# Nanobody substitutions against a PepSY domain-containing protein from Elstera

Target sequence: MLRFASAALALTLIAGGASAATLCKPAATPVSEDSVREMLTGKGYKDLKFGKDDGCMEAKGHNAAGKRVEIYIDPANGQIVKVKGE

Starting nanobody (the binder, numbered sequentially along the chain): QVQLQESGGGLVQAGGSLRLSCAASGNISGIDTMGWYRQAPGKEREFVAGIVGDVTFYADSVKGRFTISRDNAKNTVYLQMNSLKPEDTAVYYCAASDFKRGRFYWGQGTQVTVSS

Modelled complex:
Amino acid sequence: MLRFASAALALTLIAGGASAATLCKPAATPVSEDSVREMLTGKGYKDLKFGKDDGCMEAKGHNAAGKRVEIYIDPANGQIVKVKGE
Amino acid sequence: QVQLQESGGGLVQAGGSLRLSCAASGNISGIDTMGWYRQAPGKEREFVAGIVGDVTFYADSVKGRFTISRDNAKNTVYLQMNSLKPEDTAVYYCAASDFKRGRFYWGQGTQVTVSS
């Protein structure tokens, strides 16, 4: 299911006002950080530090191979929506 | 292609229980997440519960009342719904995600109606 997080953000030259869309829609009651940490650890991720970015829950850490990764999680449901560094 | 088939919906009185099932078939080897969403009349579809491996996620409105589980041998997820309330009335959709392939699949939905 496509979230209302529009890729139209790339249209930077709209005169009269641009609307920005984030990668995730912020959630009023996000899933718990502990549950997301458990899920990511089960997938082999480690050294996780959590933050927020682009409307998403963001986890920075390393994958099982030791590469640095940034993982973006939909706060409404715990779904991984993007991974940088793999 | 993946197909998702829900079952177990129906009419139940408030305070009652139902168990929903969702069987996945087809090219399921890439599915990493399964879960349930619901849509009440006039409302947006909302997340209810999800499972990734052995880790479960719940919407706040259902915590303590609903339990998601998975039988990997049958490629089936279940939603045990206890202490049902009229506000739980909705069409419940099974969903599955294959993140690596960028695919998201929906079932056709099963109606749950909770009468007061």

All structures were predicted, and the binding outcomes were computed from them rather than measured.

## Step 1. V52D

Adding V52D to the binder was predicted to make binding much weaker. In CDR2, V52 had rested against M39 of the target helix, whereas the aspartate variant could not be docked reliably. A charged carboxylate was probably a poor partner for the nonpolar methionine.

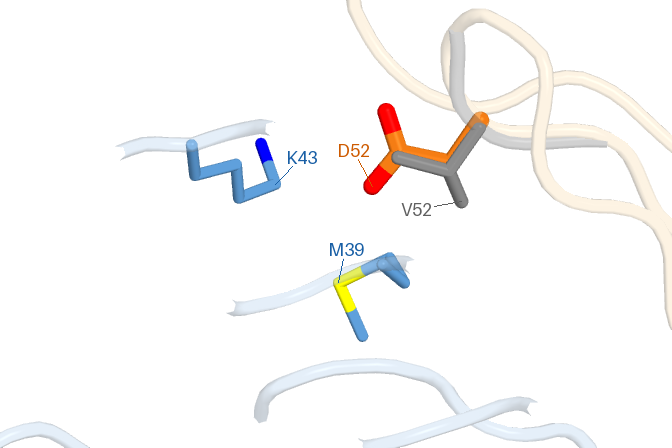
V52D overlaid on the earlier pose near target M39 and K43, with the old side chain gray, the new one orange and target residues blue. Dashes in these pictures mark polar contacts in a single prediction; the discussion ignores those that don't recur across predictions.

## Step 2. F57H

In the predictions, F57H appeared strongly unfavorable to binding. The CDR2 phenylalanine had lain across target V31, S35, V36, M39 and G78, and histidine left the placement uncertain. This largely nonpolar patch likely suited a smaller, more polar ring poorly.

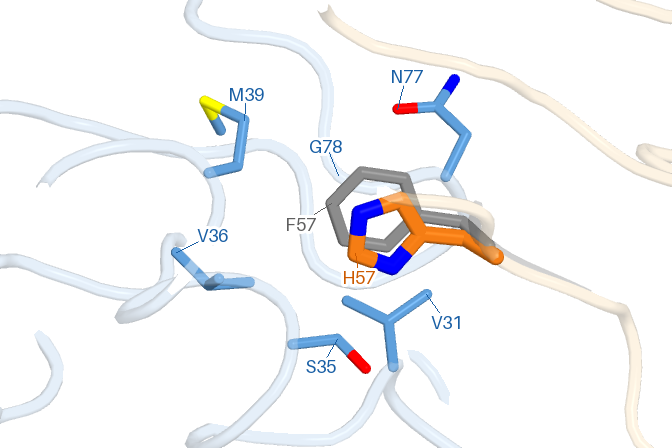
F57H overlaid on the earlier pose, with target V31, S35, V36, M39, N77 and G78.

## Step 3. T33S

Benchmarked against the running best, the T33S variant ranked far higher for predicted binding and was carried forward. T33, in CDR1, had made no persistent target contact, but serine hydrogen-bonded to target Q79. Binder V52 also gained packing against Q79, while binder F57 lost its packing against M39. Removing the threonine methyl group may have let the hydroxyl approach the glutamine amide.

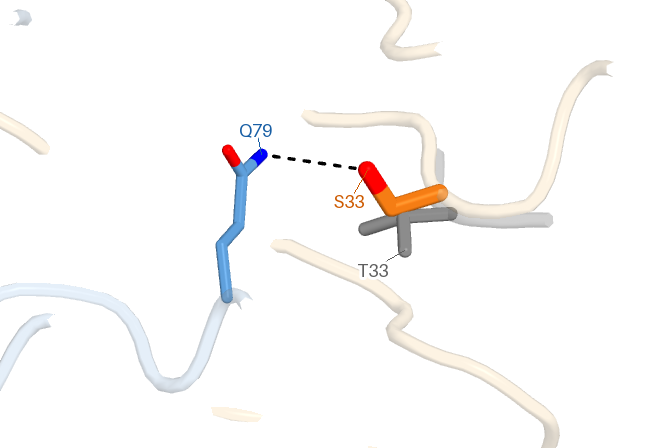
T33S with target Q79.

## Step 4. D54V

Relative to the running best, D54V was expected to bind much worse. Neither residue at this CDR2 position touched the target consistently, so direct contacts did not explain the result. Binder V52 lost its packing against target Q79 and binder F57 regained M39, which suggested an indirect effect on how the loop sat.

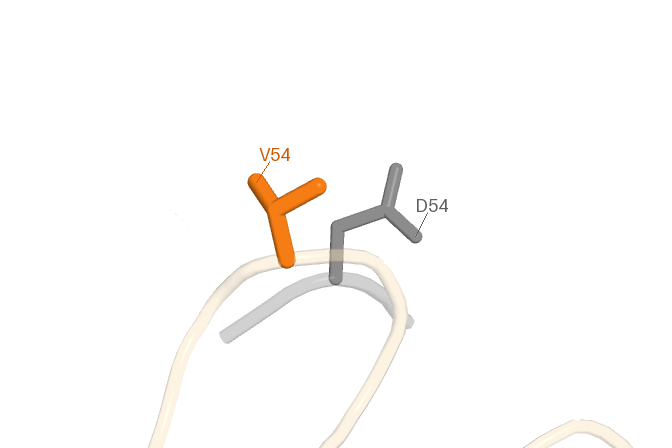
D54V, with no target residue close enough to be drawn.

## Step 5. V52M

Introducing V52M weakened predicted binding greatly. Methionine kept the valine's contacts with target M39 and Q79 and also reached G78. Together with V52D, this suggested that nonpolar character alone was insufficient, and that a long, flexible chain fitted less well than compact valine.

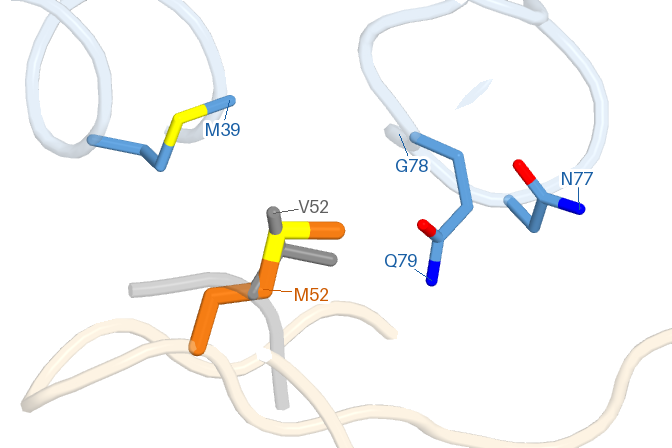
V52M with target M39, N77, G78 and Q79.

## Step 6. D32S

When placed in the running best, D32S seemed highly unfavorable to modelled binding. D32, in CDR1, had formed a salt bridge with target K43 in the starting design but only grazed it in the running best. With serine, no dependable pose emerged. So light a contact hardly explained the loss, although the negative charge may still have attracted the lysine.

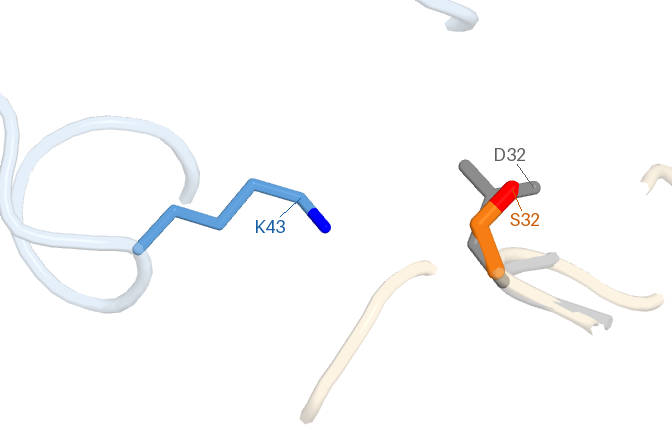
D32S with target K43.

## Step 7. F104K

The F104K variant ranked far below the running best for predicted binding. F104, in CDR3, had only brushed target Q79, yet the lysine variant had no well-defined binding position. The phenylalanine may have mattered more as nonpolar support for its own loop than as a target contact.

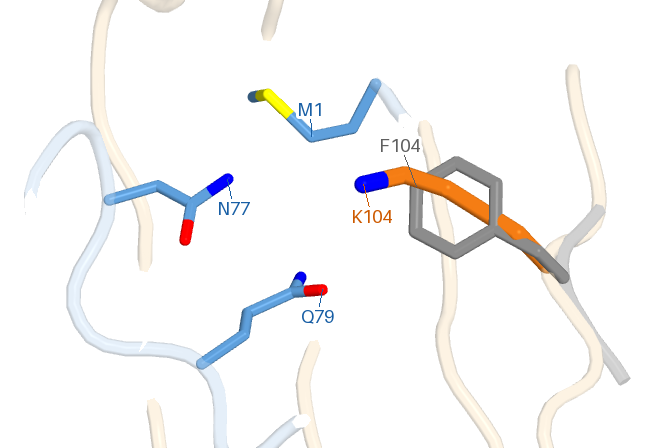
F104K overlaid on the earlier pose, with target M1, N77 and Q79.

## Step 8. F104R

Relative to the running best, F104R was predicted to bind far worse. The marginal contact with target Q79 again gave way to an unresolved pose. Arginine's flat guanidinium group did not stand in for the ring, suggesting that the position tolerated positive charge poorly.

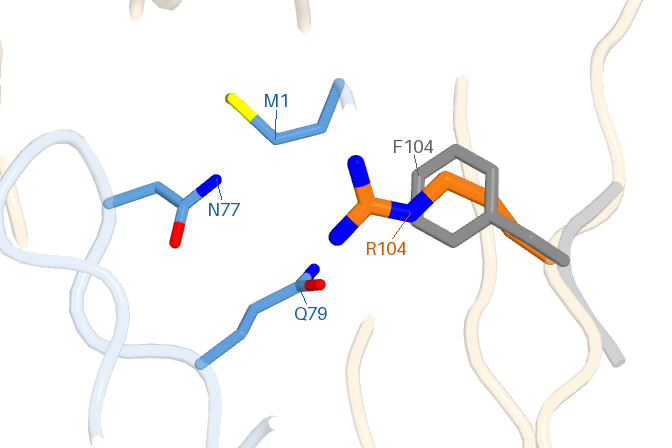
F104R overlaid on the earlier pose, with target M1, N77 and Q79.

## Step 9. V52A

Adding V52A was expected to make binding much weaker. Valine had packed against target M39 and Q79, whereas alanine scarcely reached M39. The binder shifted, its F57 meeting M39 and its S97 hydrogen-bonding to Q79, but these gains did not compensate. Alanine was probably too small for a space that valine filled better than aspartate or methionine.

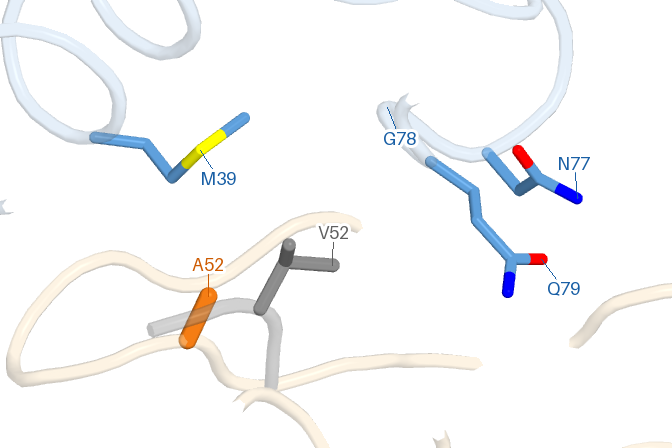
V52A with target M39, N77, G78 and Q79.

## Step 10. F99Y

F99Y appeared favorable to predicted binding and joined T33S in the running best. In CDR3, F99 had packed against target I80, V81, K82 and V83, along a strand and the adjoining loop. Tyrosine retained only I80 and V83 and formed no identified hydrogen bond, so the contacts left the gain unexplained. Its ring may have preserved the useful nonpolar packing while its hydroxyl faced solvent.

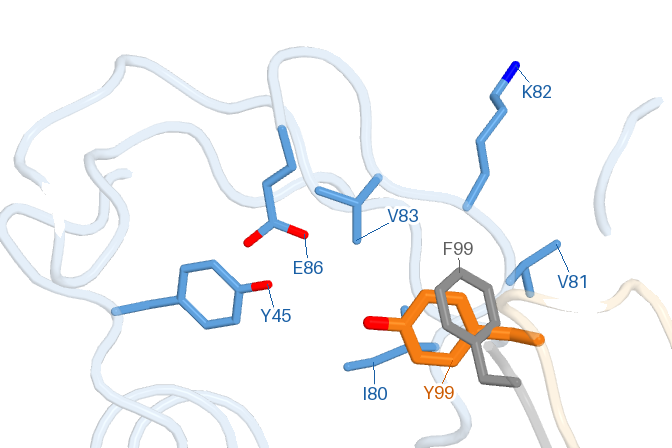
F99Y with target Y45, I80, V81, K82, V83 and E86.

## Step 11. Y99W

Benchmarked against the running best, the Y99W variant ranked lower for computed binding. Tryptophan kept target I80 and V83 and restored the contact with K82. As with phenylalanine, broader contact brought no advantage over tyrosine, and the bulkier indole may have fitted the strand less well.

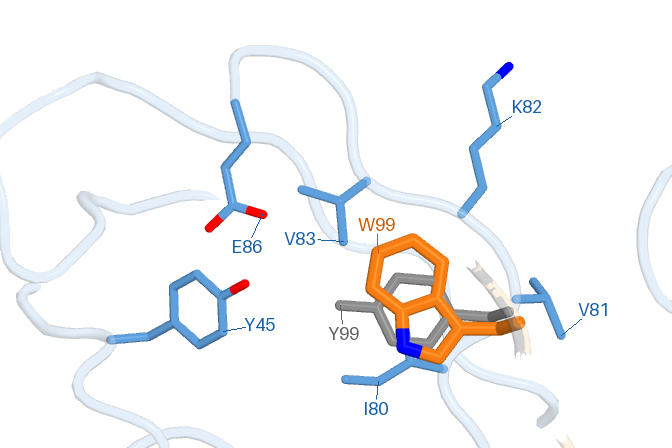
Y99W with target Y45, I80, V81, K82, V83 and E86.

## Step 12. G53Y

Relative to the running best, G53Y was predicted to bind worse. The CDR2 glycine had only skimmed target K43, while tyrosine packed against G42 and K43 and hydrogen-bonded to the G42 backbone. These additions did not account for the decline. The loop may have depended on backbone angles that glycine adopts most easily.

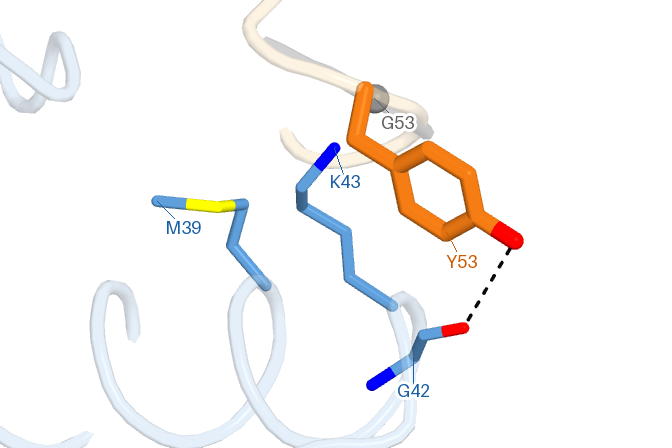
G53Y with target M39, G42 and K43, the old binder overlaid on the new pose.

## Step 13. F104L

Adding F104L made little difference to predicted binding, and F104 was retained. Leucine gave up the faint contact with target Q79 and made no lasting replacement. Neither that contact nor the aromatic ring therefore seemed necessary, provided the side chain stayed nonpolar.

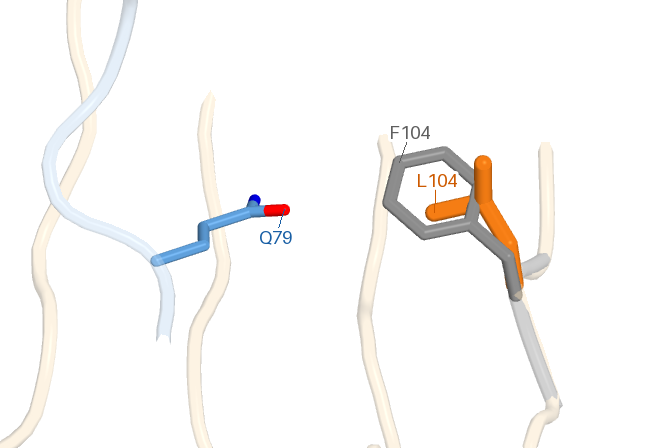
F104L with target Q79.

## Step 14. F104I

Placed in the running best, F104I seemed inconsequential for modelled binding and was not adopted. Isoleucine likewise lost the light touch on target Q79. The contrast with lysine and arginine suggested that hydrophobicity mattered more here than exact shape.

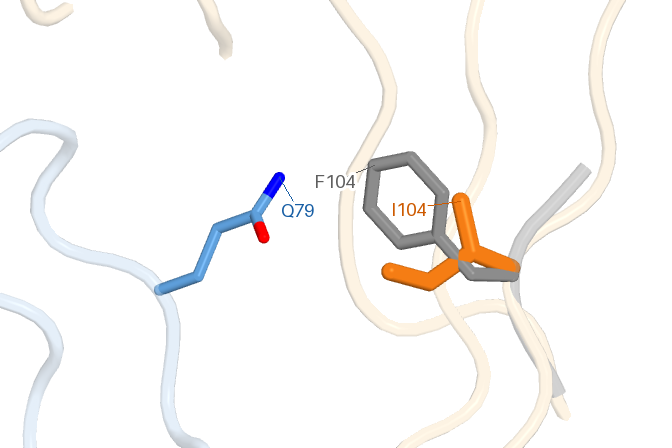
F104I with target Q79.

## Step 15. G53D

Against the running best, the G53D variant ranked far lower for predicted binding. Aspartate turned glycine's marginal contact with target K43 into a salt bridge, but binder V52 lost its packing against Q79. As with tyrosine, any benefit from the new interaction may have been outweighed by disturbing CDR2.

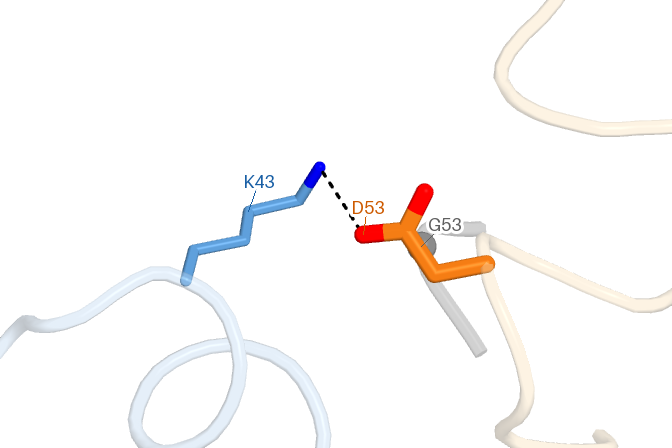
G53D with target K43.

## Step 16. F57Q

Relative to the running best, F57Q was expected to bind much worse. F57 had covered target V31, S35, V36, N77 and G78, and the glutamine variant could not be positioned with confidence. Like the histidine result, this suggested that the patch needed a broad hydrophobic face.

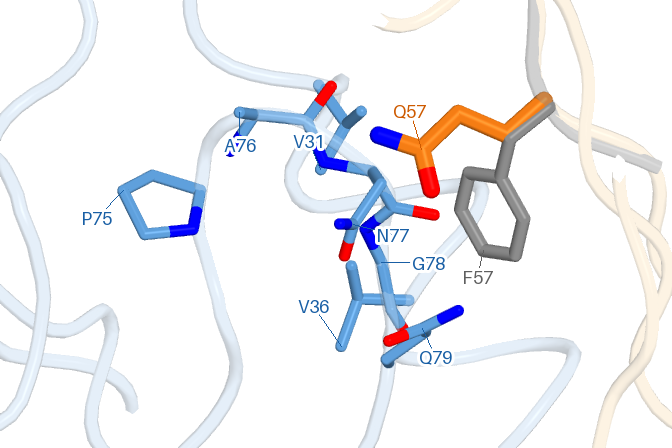
F57Q overlaid on the earlier pose, with target V31, V36, P75, A76, N77, G78 and Q79.

## Final design and target preferences

The best design carried T33S and F99Y. It ranked far above the start for predicted binding, with a confidently modelled interface.

Final sequence: QVQLQESGGGLVQAGGSLRLSCAASGNISGIDSMGWYRQAPGKEREFVAGIVGDVTFYADSVKGRFTISRDNAKNTVYLQMNSLKPEDTAVYYCAASDYKRGRFYWGQGTQVTVSS

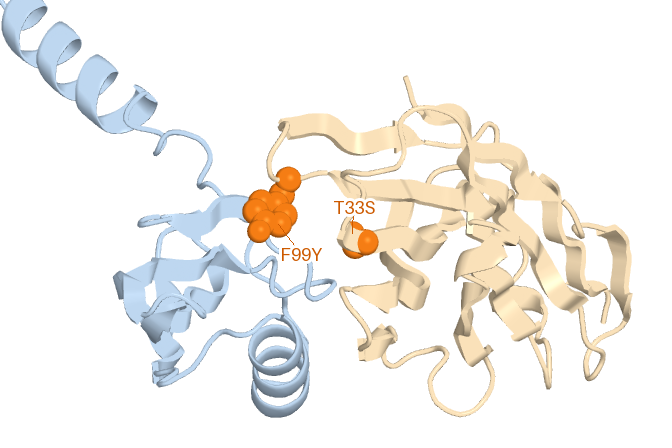
The final complex, with the target pale blue, the binder pale orange and the side chains that differ from the start as orange spheres.

The predictions favored nonpolar CDR2 side chains against the target helix and nearby loops: a compact valine at binder position 52 against M39 and Q79, and phenylalanine at 57 across V31, S35, V36, N77 and G78. They also favored a small hydrogen-bonding serine at 33 facing target Q79, and tyrosine at 99, ahead of phenylalanine or tryptophan, on target I80 and V83.

Other modelled contacts were never tested by substitution. Binder V55 packed against target S35, E38 and M39. In the framework, Y37 hydrogen-bonded to target N77, F47 packed against the same residue, and E44 formed a salt bridge with target K25.

Among binder positions with little direct contact, the predictions favored keeping D32, G53 and D54, along with a hydrophobic residue at 104. They argued against charge or a change of size at 52, polar residues at 57, positive charge at 104, and replacing G53 to reach target K43.